# Point mutants of a nanobody against a Phaeodactylibacter rhodanese-like protein

The target is a rhodanese-like domain-containing protein from Phaeodactylibacter, possibly a single domain of it.

Target sequence: MLPYRALSADLFLVELALTQDAVLLDVRTAKELSDAPPLEGAEHLDYLDDDFDVALDSMDVMRPYFIYDDGGRRALLAVQKMARAGFLQLAYLVGGQAALKREGLMD

Starting nanobody (the binder, numbered sequentially): EVQLVESGGGVVQPGGSLRLSCAASGSGFSEAILAWYRQAPGKQRELVALIPSDGRTDSADSVKGRFTISRVNAKDTVYLQMNSLRPEDTALYYCYMEVFLGEDAFQYWGQGTLVTVSS

Predicted structure:
């Protein structure tokens, strides 16, 4: 069984809204954030940053994390690293923000 | 196959203490993420405390300062020391162990041990 949940766009938004103390994590680059704003309430941690793995040590492992990027691939890689680092409550957005747009769930 | 057996539950008065133990059989304990969950009647199971293989610990805000998770790899055993117990801590407590094999994770649950805090 996978140590994280792969959520479709609609389930991602529903589960996020229903999860107490959830952290919404945008793992896109700074350039991507300047080109397209993050989802409301998102915290940012660039997956491609050399310090990504070290930054995990300062994060609260007791909170649920909902991870996304533009297309889903970096989000998947991020949750895999977080799972090995001891995060037990993980989900990522399959297809990223692009999936949300295709399904009419964001602008 | 890993099996987890909890012990140490019981009935205790408010302000009392209990120490839960969870003994693992099988392989992979030293590399595992260990955790305690609890489920009170009518509530969802919640994460109480965890201790990854590197030995750092964390716990839910509701129990922080009162509960301490620890592990002894030589005994394949994880513990939960519960102090200053309150009636709201009444729940079935489950041991949880997660072991990675390649990219797959294997998850194991104990049967649970009941903690009742009542006067």

All structures and effects on binding described here are computed predictions rather than measurements.

## 1. A to L at position 105

In the starting design, which is the current lead, CDR3 residue A105 rests against target P3 and forms a backbone hydrogen bond with target M1. With leucine, the modelled interface deteriorates sharply. No reliable pose emerges, perhaps because a bulky side chain cannot fit so near the target's N-terminus.

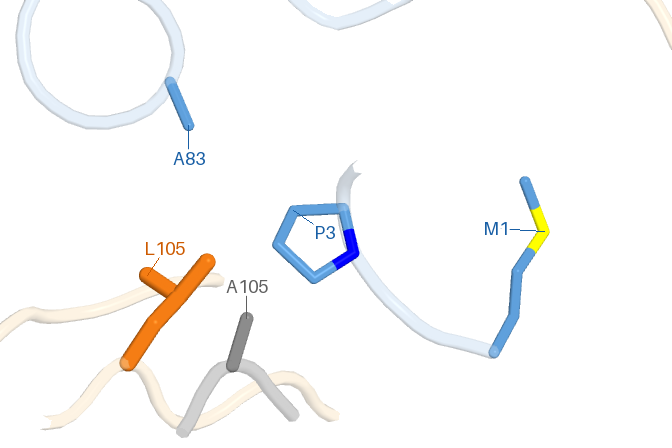
A to L at position 105 with target M1, P3 and A83; close-ups show the old side chain in gray, the new one in orange and target residues in blue. Each close-up shows one of several predicted models, with close polar atoms joined by dashes; the description keeps to bonds found in a majority of the models.

## 2. F to V at position 100

The ring of F100, in CDR3, lies against target P3, A83 and R84. A large deterioration of the modelled interface follows the mutation. The binding mode becomes uncertain, and valine is probably too short to cover this patch.

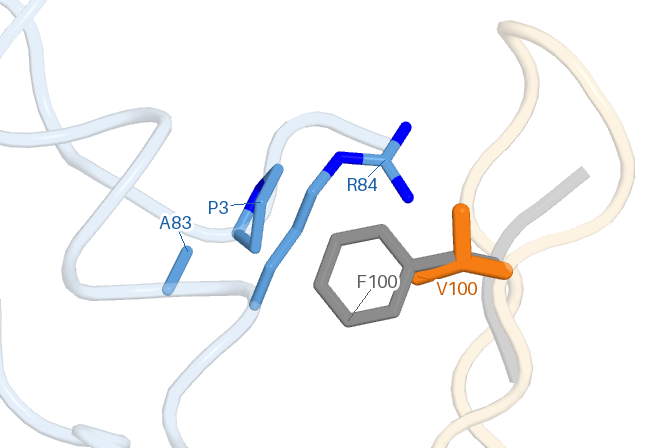
F to V at position 100, overlaid on the earlier design's pose, with target P3, A83 and R84.

## 3. E to R at position 103

CDR3 residue E103 only grazes target R84. Reversing its charge makes the modelled interface deteriorate severely. Without a dependable pose the cause is unclear, though repulsion between the two arginines is plausible.

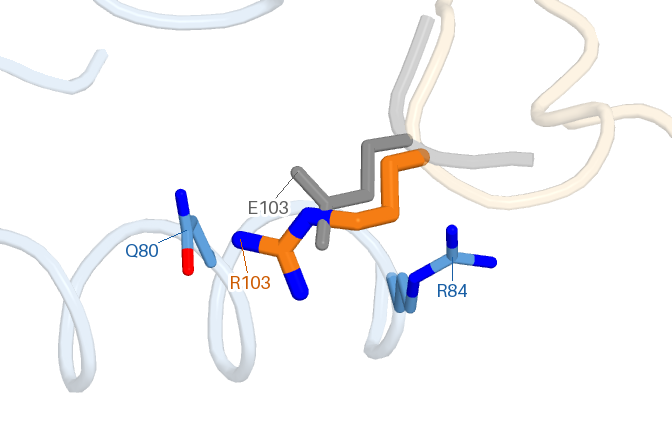
E to R at position 103, overlaid on the earlier design's pose, with target Q80 and R84.

## 4. I to L at position 33

I33, in CDR1, sits against target G86 and L88. The modelled interface deteriorates greatly in this mutant. It cannot be placed with confidence, and because the two residues are isomers, isoleucine's particular shape may matter here.

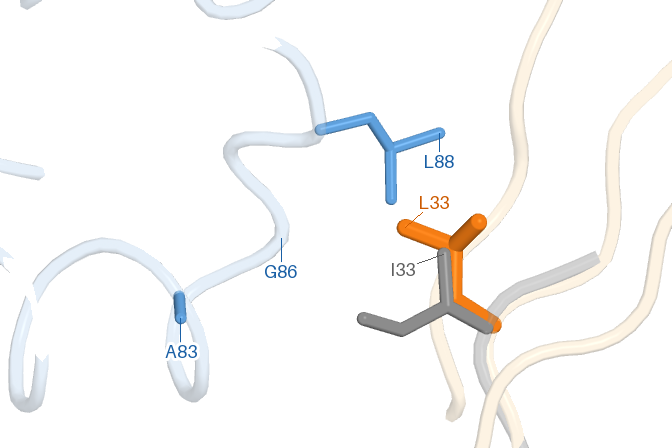
I to L at position 33, overlaid on the earlier design's pose, with target A83, G86 and L88.

## 5. D to E at position 58

CDR2 residue D58 contacts target V61 and M62 and lies near the similarly charged target D60. With glutamate, the modelled interface deteriorates. The pose is uncertain, but the longer side chain keeps the negative charge and may fit less well.

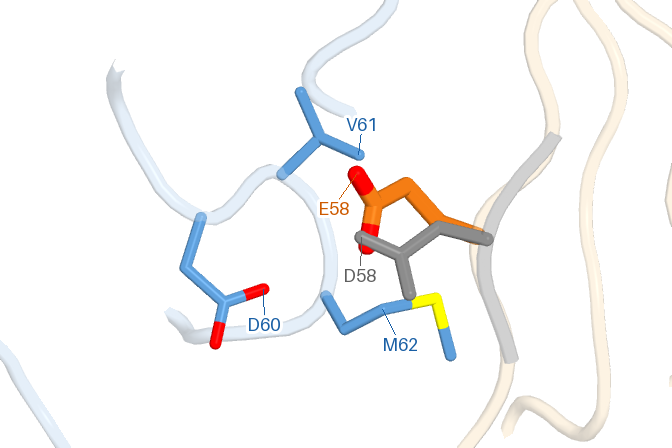
D to E at position 58, overlaid on the earlier design's pose, with target D60, V61 and M62.

## 6. E to V at position 98

E98, in CDR3, makes marginal contact with target P3 and L88. The modelled interface improves, and this mutant becomes the current lead. V98 merely brushes target L88, while binder Q107 shifts its packing from target M1 to P3. The benefit probably comes from removing a charge beside nonpolar residues, where it is costly to shield from water.

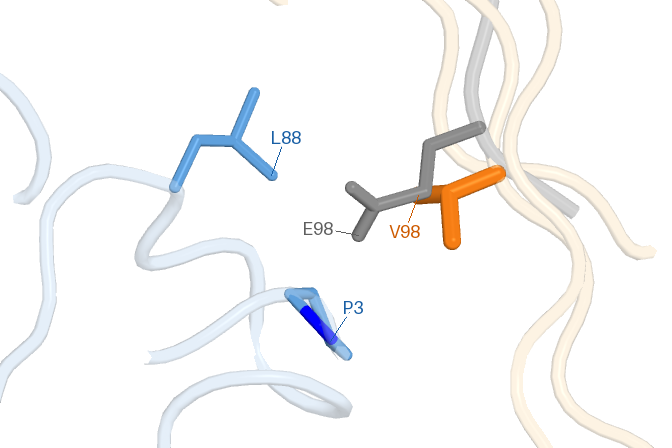
E to V at position 98, with target P3 and L88.

## 7. F to V at position 100

This mutation is now made alongside V98, where F100 still covers target P3, A83 and R84. Again the modelled interface deteriorates sharply. No trustworthy pose is found, so V98 does not appear to make up for the missing ring.

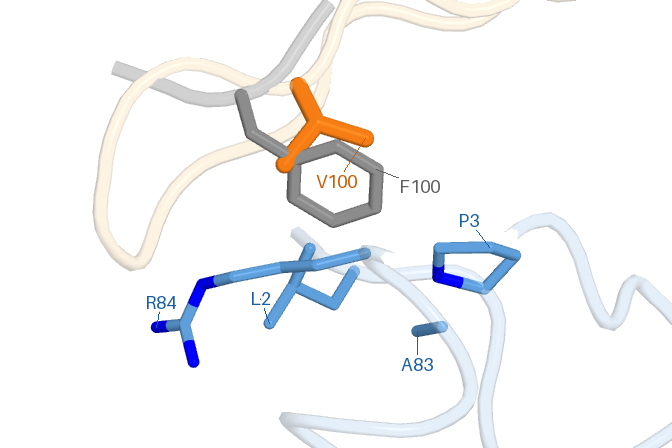
F to V at position 100, with target L2, P3, A83 and R84.

## 8. F to L at position 100

Leucine replaces the same ring that contacts target P3, A83 and R84. The modelled interface deteriorates, though less than with valine. Of those partners, L100 keeps only R84. Binder A105 gains contact with target L2, while binder Q107 loses its hydrogen bond to the L2 backbone. Leucine seems to replace only part of the ring's surface.

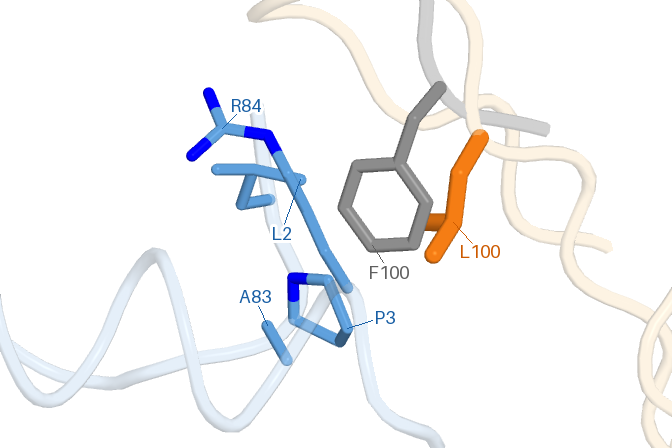
F to L at position 100, with target L2, P3, A83 and R84.

## 9. L to F at position 50

CDR2 residue L50 nestles against the hydrophobic target residues V61, M62 and L88. Phenylalanine causes a large deterioration of the modelled interface. The pose is unresolved, possibly because a rigid ring crowds a space that leucine already fills.

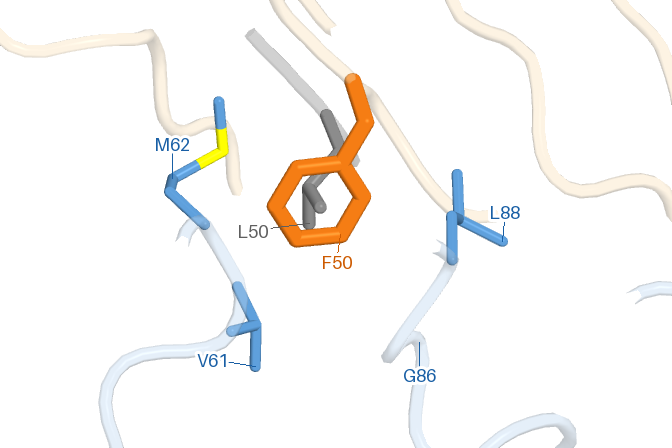
L to F at position 50, with target V61, M62, G86 and L88.

## 10. A to S at position 105

In the current lead, binder A105 leans on target P3. The modelled interface is essentially unchanged by serine, and alanine is retained. S105 keeps that contact and hydrogen-bonds to the backbone of target M1. Taken with the leucine mutant, this suggests that small size matters more here than polarity.

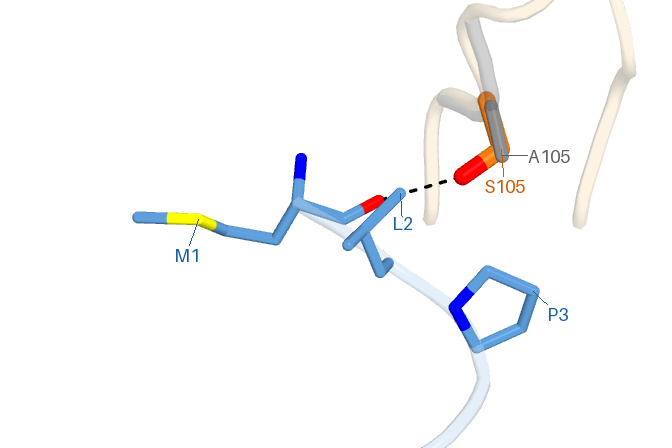
A to S at position 105, with target M1, L2 and P3.

## 11. Q to A at position 107

Q107, in CDR3, hydrogen-bonds to the backbone of target M1 and L2 and contacts P3. Alanine improves the modelled interface greatly, giving a new current lead that also carries V98. A107 only skims target M1 and L2, and binder F100 loses contact with target P3. These losses do not explain the gain, but a smaller residue may let the target's N-terminus settle more comfortably.

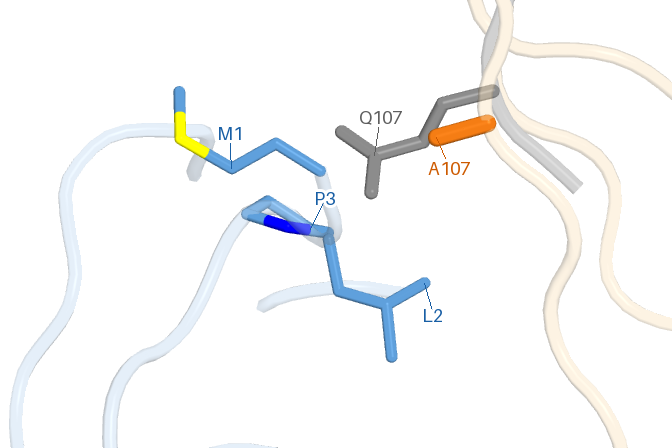
Q to A at position 107, with target M1, L2 and P3.

## 12. S to P at position 59

CDR2 residue S59 lightly touches target M62. Here the modelled interface deteriorates. Proline makes the same faint contact, and binder D58 no longer lies near target D60, which should if anything help. The contacts offer no explanation, although proline may strain the local backbone.

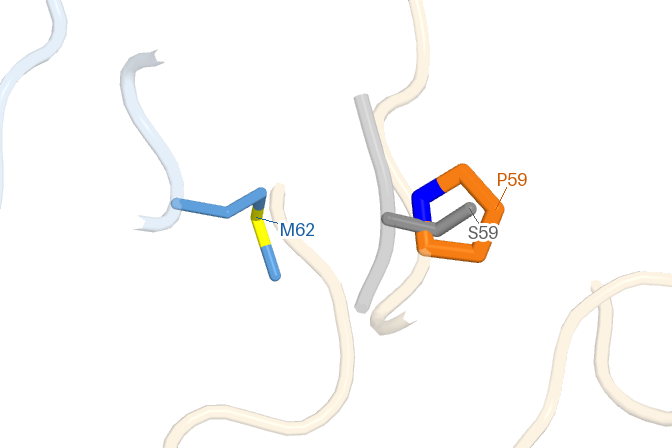
S to P at position 59, with target M62.

## 13. F to Y at position 100

Binder F100 now rests on target A83 and R84. Adding a hydroxyl makes the modelled interface deteriorate severely. Y100 nevertheless keeps both contacts and hydrogen-bonds to the backbone of those residues. The new bonds may not repay the cost of accommodating a polar group and stripping its water.

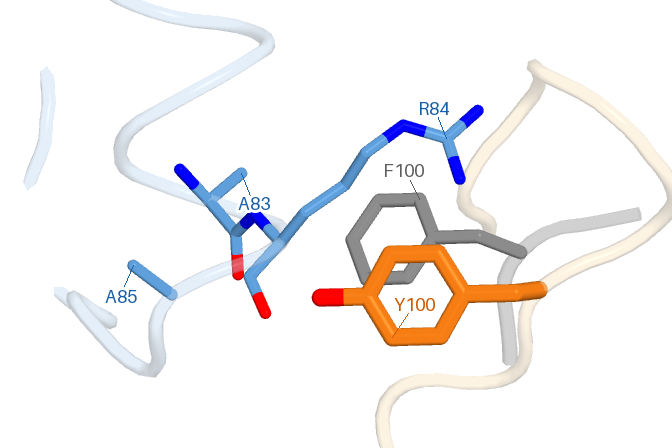
F to Y at position 100, with target A83, R84 and A85.

## 14. I to R at position 33

Arginine replaces the CDR1 isoleucine that contacts target G86 and L88. The result is a steep deterioration of the modelled interface. No reliable pose remains; a long, charged side chain probably suits this nonpolar spot poorly, given that even leucine is not tolerated.

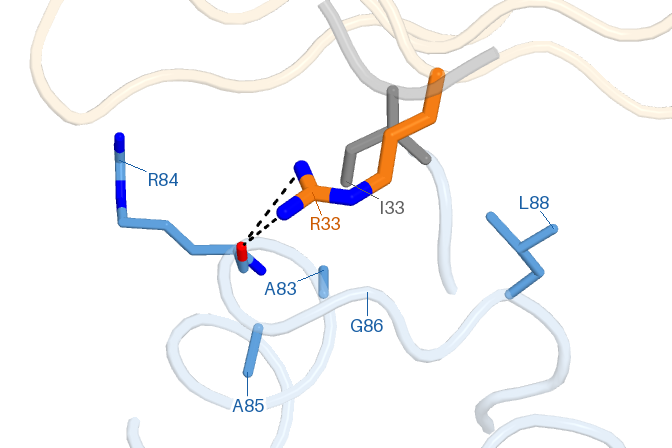
I to R at position 33, with target A83, R84, A85, G86 and L88.

## 15. P to R at position 52

P52, in CDR2, has no consistent contact with the target. With arginine the modelled interface improves, and the mutant, which keeps V98 and A107, becomes the current lead. R52 grazes target V61, A85 and G86, and binder D58 is no longer close to target D60. Added reach or eased repulsion may contribute, although the same separation of charges brings no net gain in mutant 12.

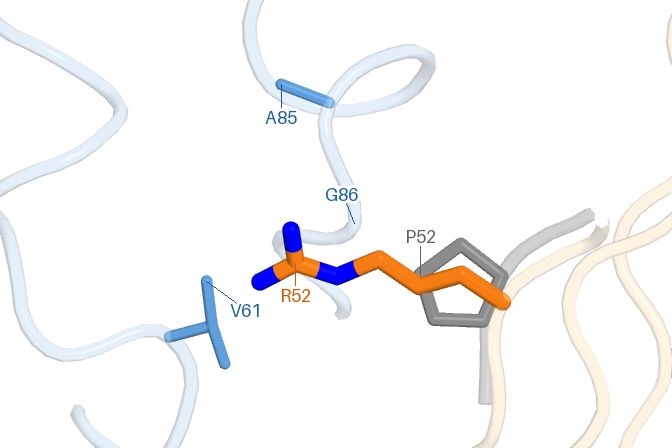
P to R at position 52, with target V61, A85 and G86.

## 16. A to E at position 107

In the current lead, binder A107 contacts target P3 and forms a backbone hydrogen bond with target M1. The modelled interface deteriorates sharply with glutamate. E107 lies against M1 and P3 but lacks that bond. Binder F100 regains target P3, while binder L50 loses target V61 and binder W109 loses target M1. The longer side chain appears to disturb the fit at the N-terminus and beyond.

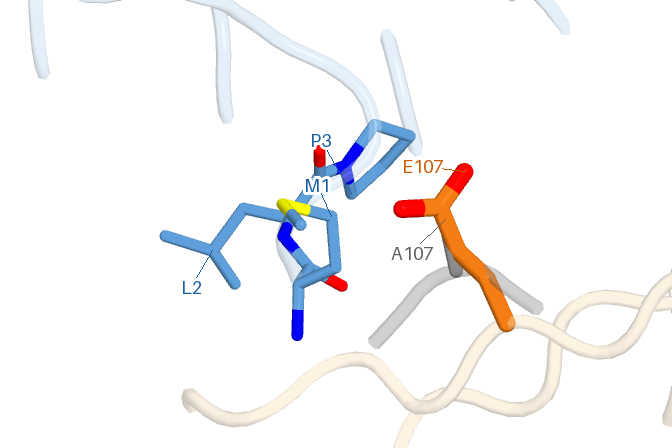
A to E at position 107, with target M1, L2 and P3.

## 17. A to Q at position 107

The original glutamine replaces the alanine that contacts target P3 and bonds to the M1 backbone. Once more, the modelled interface deteriorates greatly. Q107 touches P3 without that bond, binder V98 loses target P3, and binder W109 loses target M1. A salt bridge from binder R56 to target D57 and renewed contact of binder F100 with P3 do not compensate. Since neutral glutamine and charged glutamate both fare poorly, size is the likelier cause.

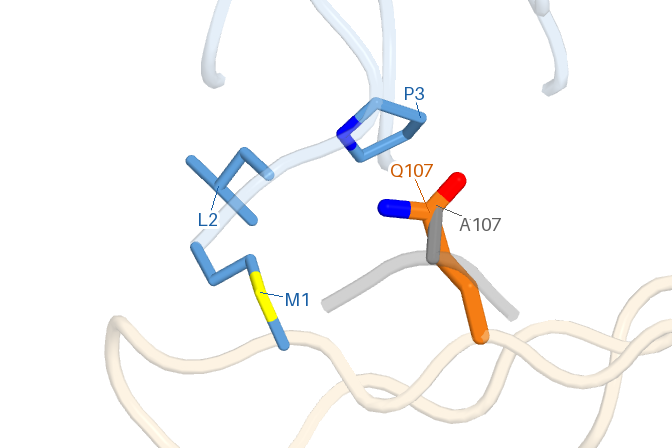
A to Q at position 107, with target M1, L2 and P3.

## 18. Y to F at position 96

Y96, at the base of CDR3, lies against target L88. Removing its hydroxyl brings a large deterioration of the modelled interface. F96 still contacts L88, but binder L50 loses target V61, binder A105 loses target P3, and binder A107 loses its backbone bond to target M1. The hydroxyl may help position the binder, though no contact of its own demonstrates this.

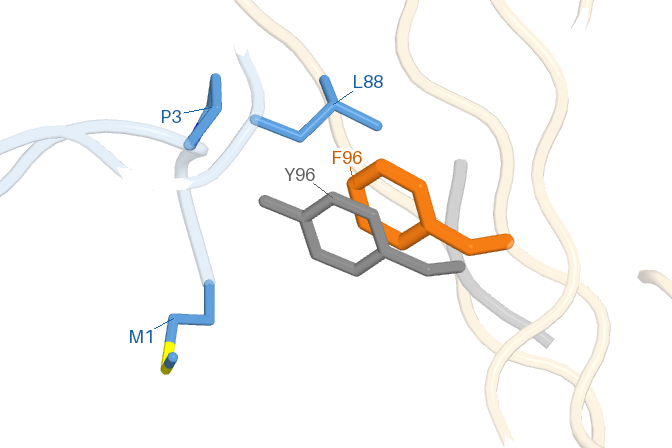
Y to F at position 96, with target M1, P3 and L88.

## What the predictions favor

The best design is mutant 15, which combines E to V at position 98, Q to A at position 107 and P to R at position 52. Its modelled interface is confidently predicted and greatly improved over the start.

Final sequence: EVQLVESGGGVVQPGGSLRLSCAASGSGFSEAILAWYRQAPGKQRELVALIRSDGRTDSADSVKGRFTISRVNAKDTVYLQMNSLRPEDTALYYCYMVVFLGEDAFAYWGQGTLVTVSS

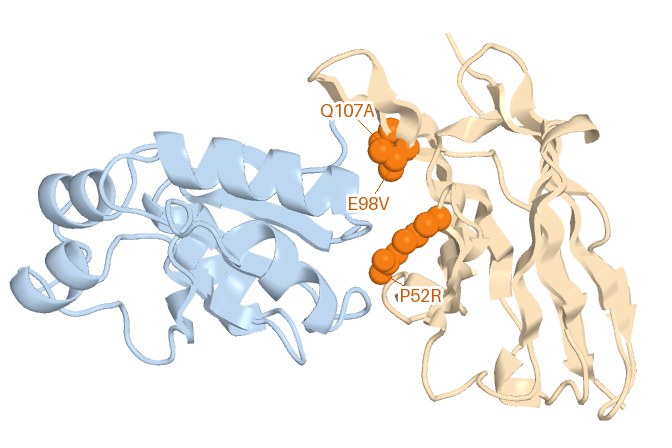
The whole final complex, with the target in pale blue, the binder in pale orange and side chains that differ from the start as orange spheres.

The target's V61, M62 and L88 form a hydrophobic patch, covered by binder L47, L50, D58 and Y96. The predictions favor leucine over phenylalanine at 50, aspartate over glutamate at 58 and tyrosine over phenylalanine at 96. At target A83 and R84, they favor phenylalanine at binder position 100, next to a backbone hydrogen bond from binder G102 to R84.

The target's N-terminus appears to want small binder residues: alanine or serine at 105, and alanine at 107, whose backbone bonds to M1. Nonpolar V98 against target P3 and framework W109 against target M1 complete this region. At the binder's periphery, arginine is preferred to proline at 52.

The predictions disfavor bulk at binder positions 105 and 107, aliphatic residues or tyrosine at 100, leucine or arginine in place of I33, proline at 59, and arginine at 103 near target R84. Overall, close fit seems to count for more than additional hydrogen bonds.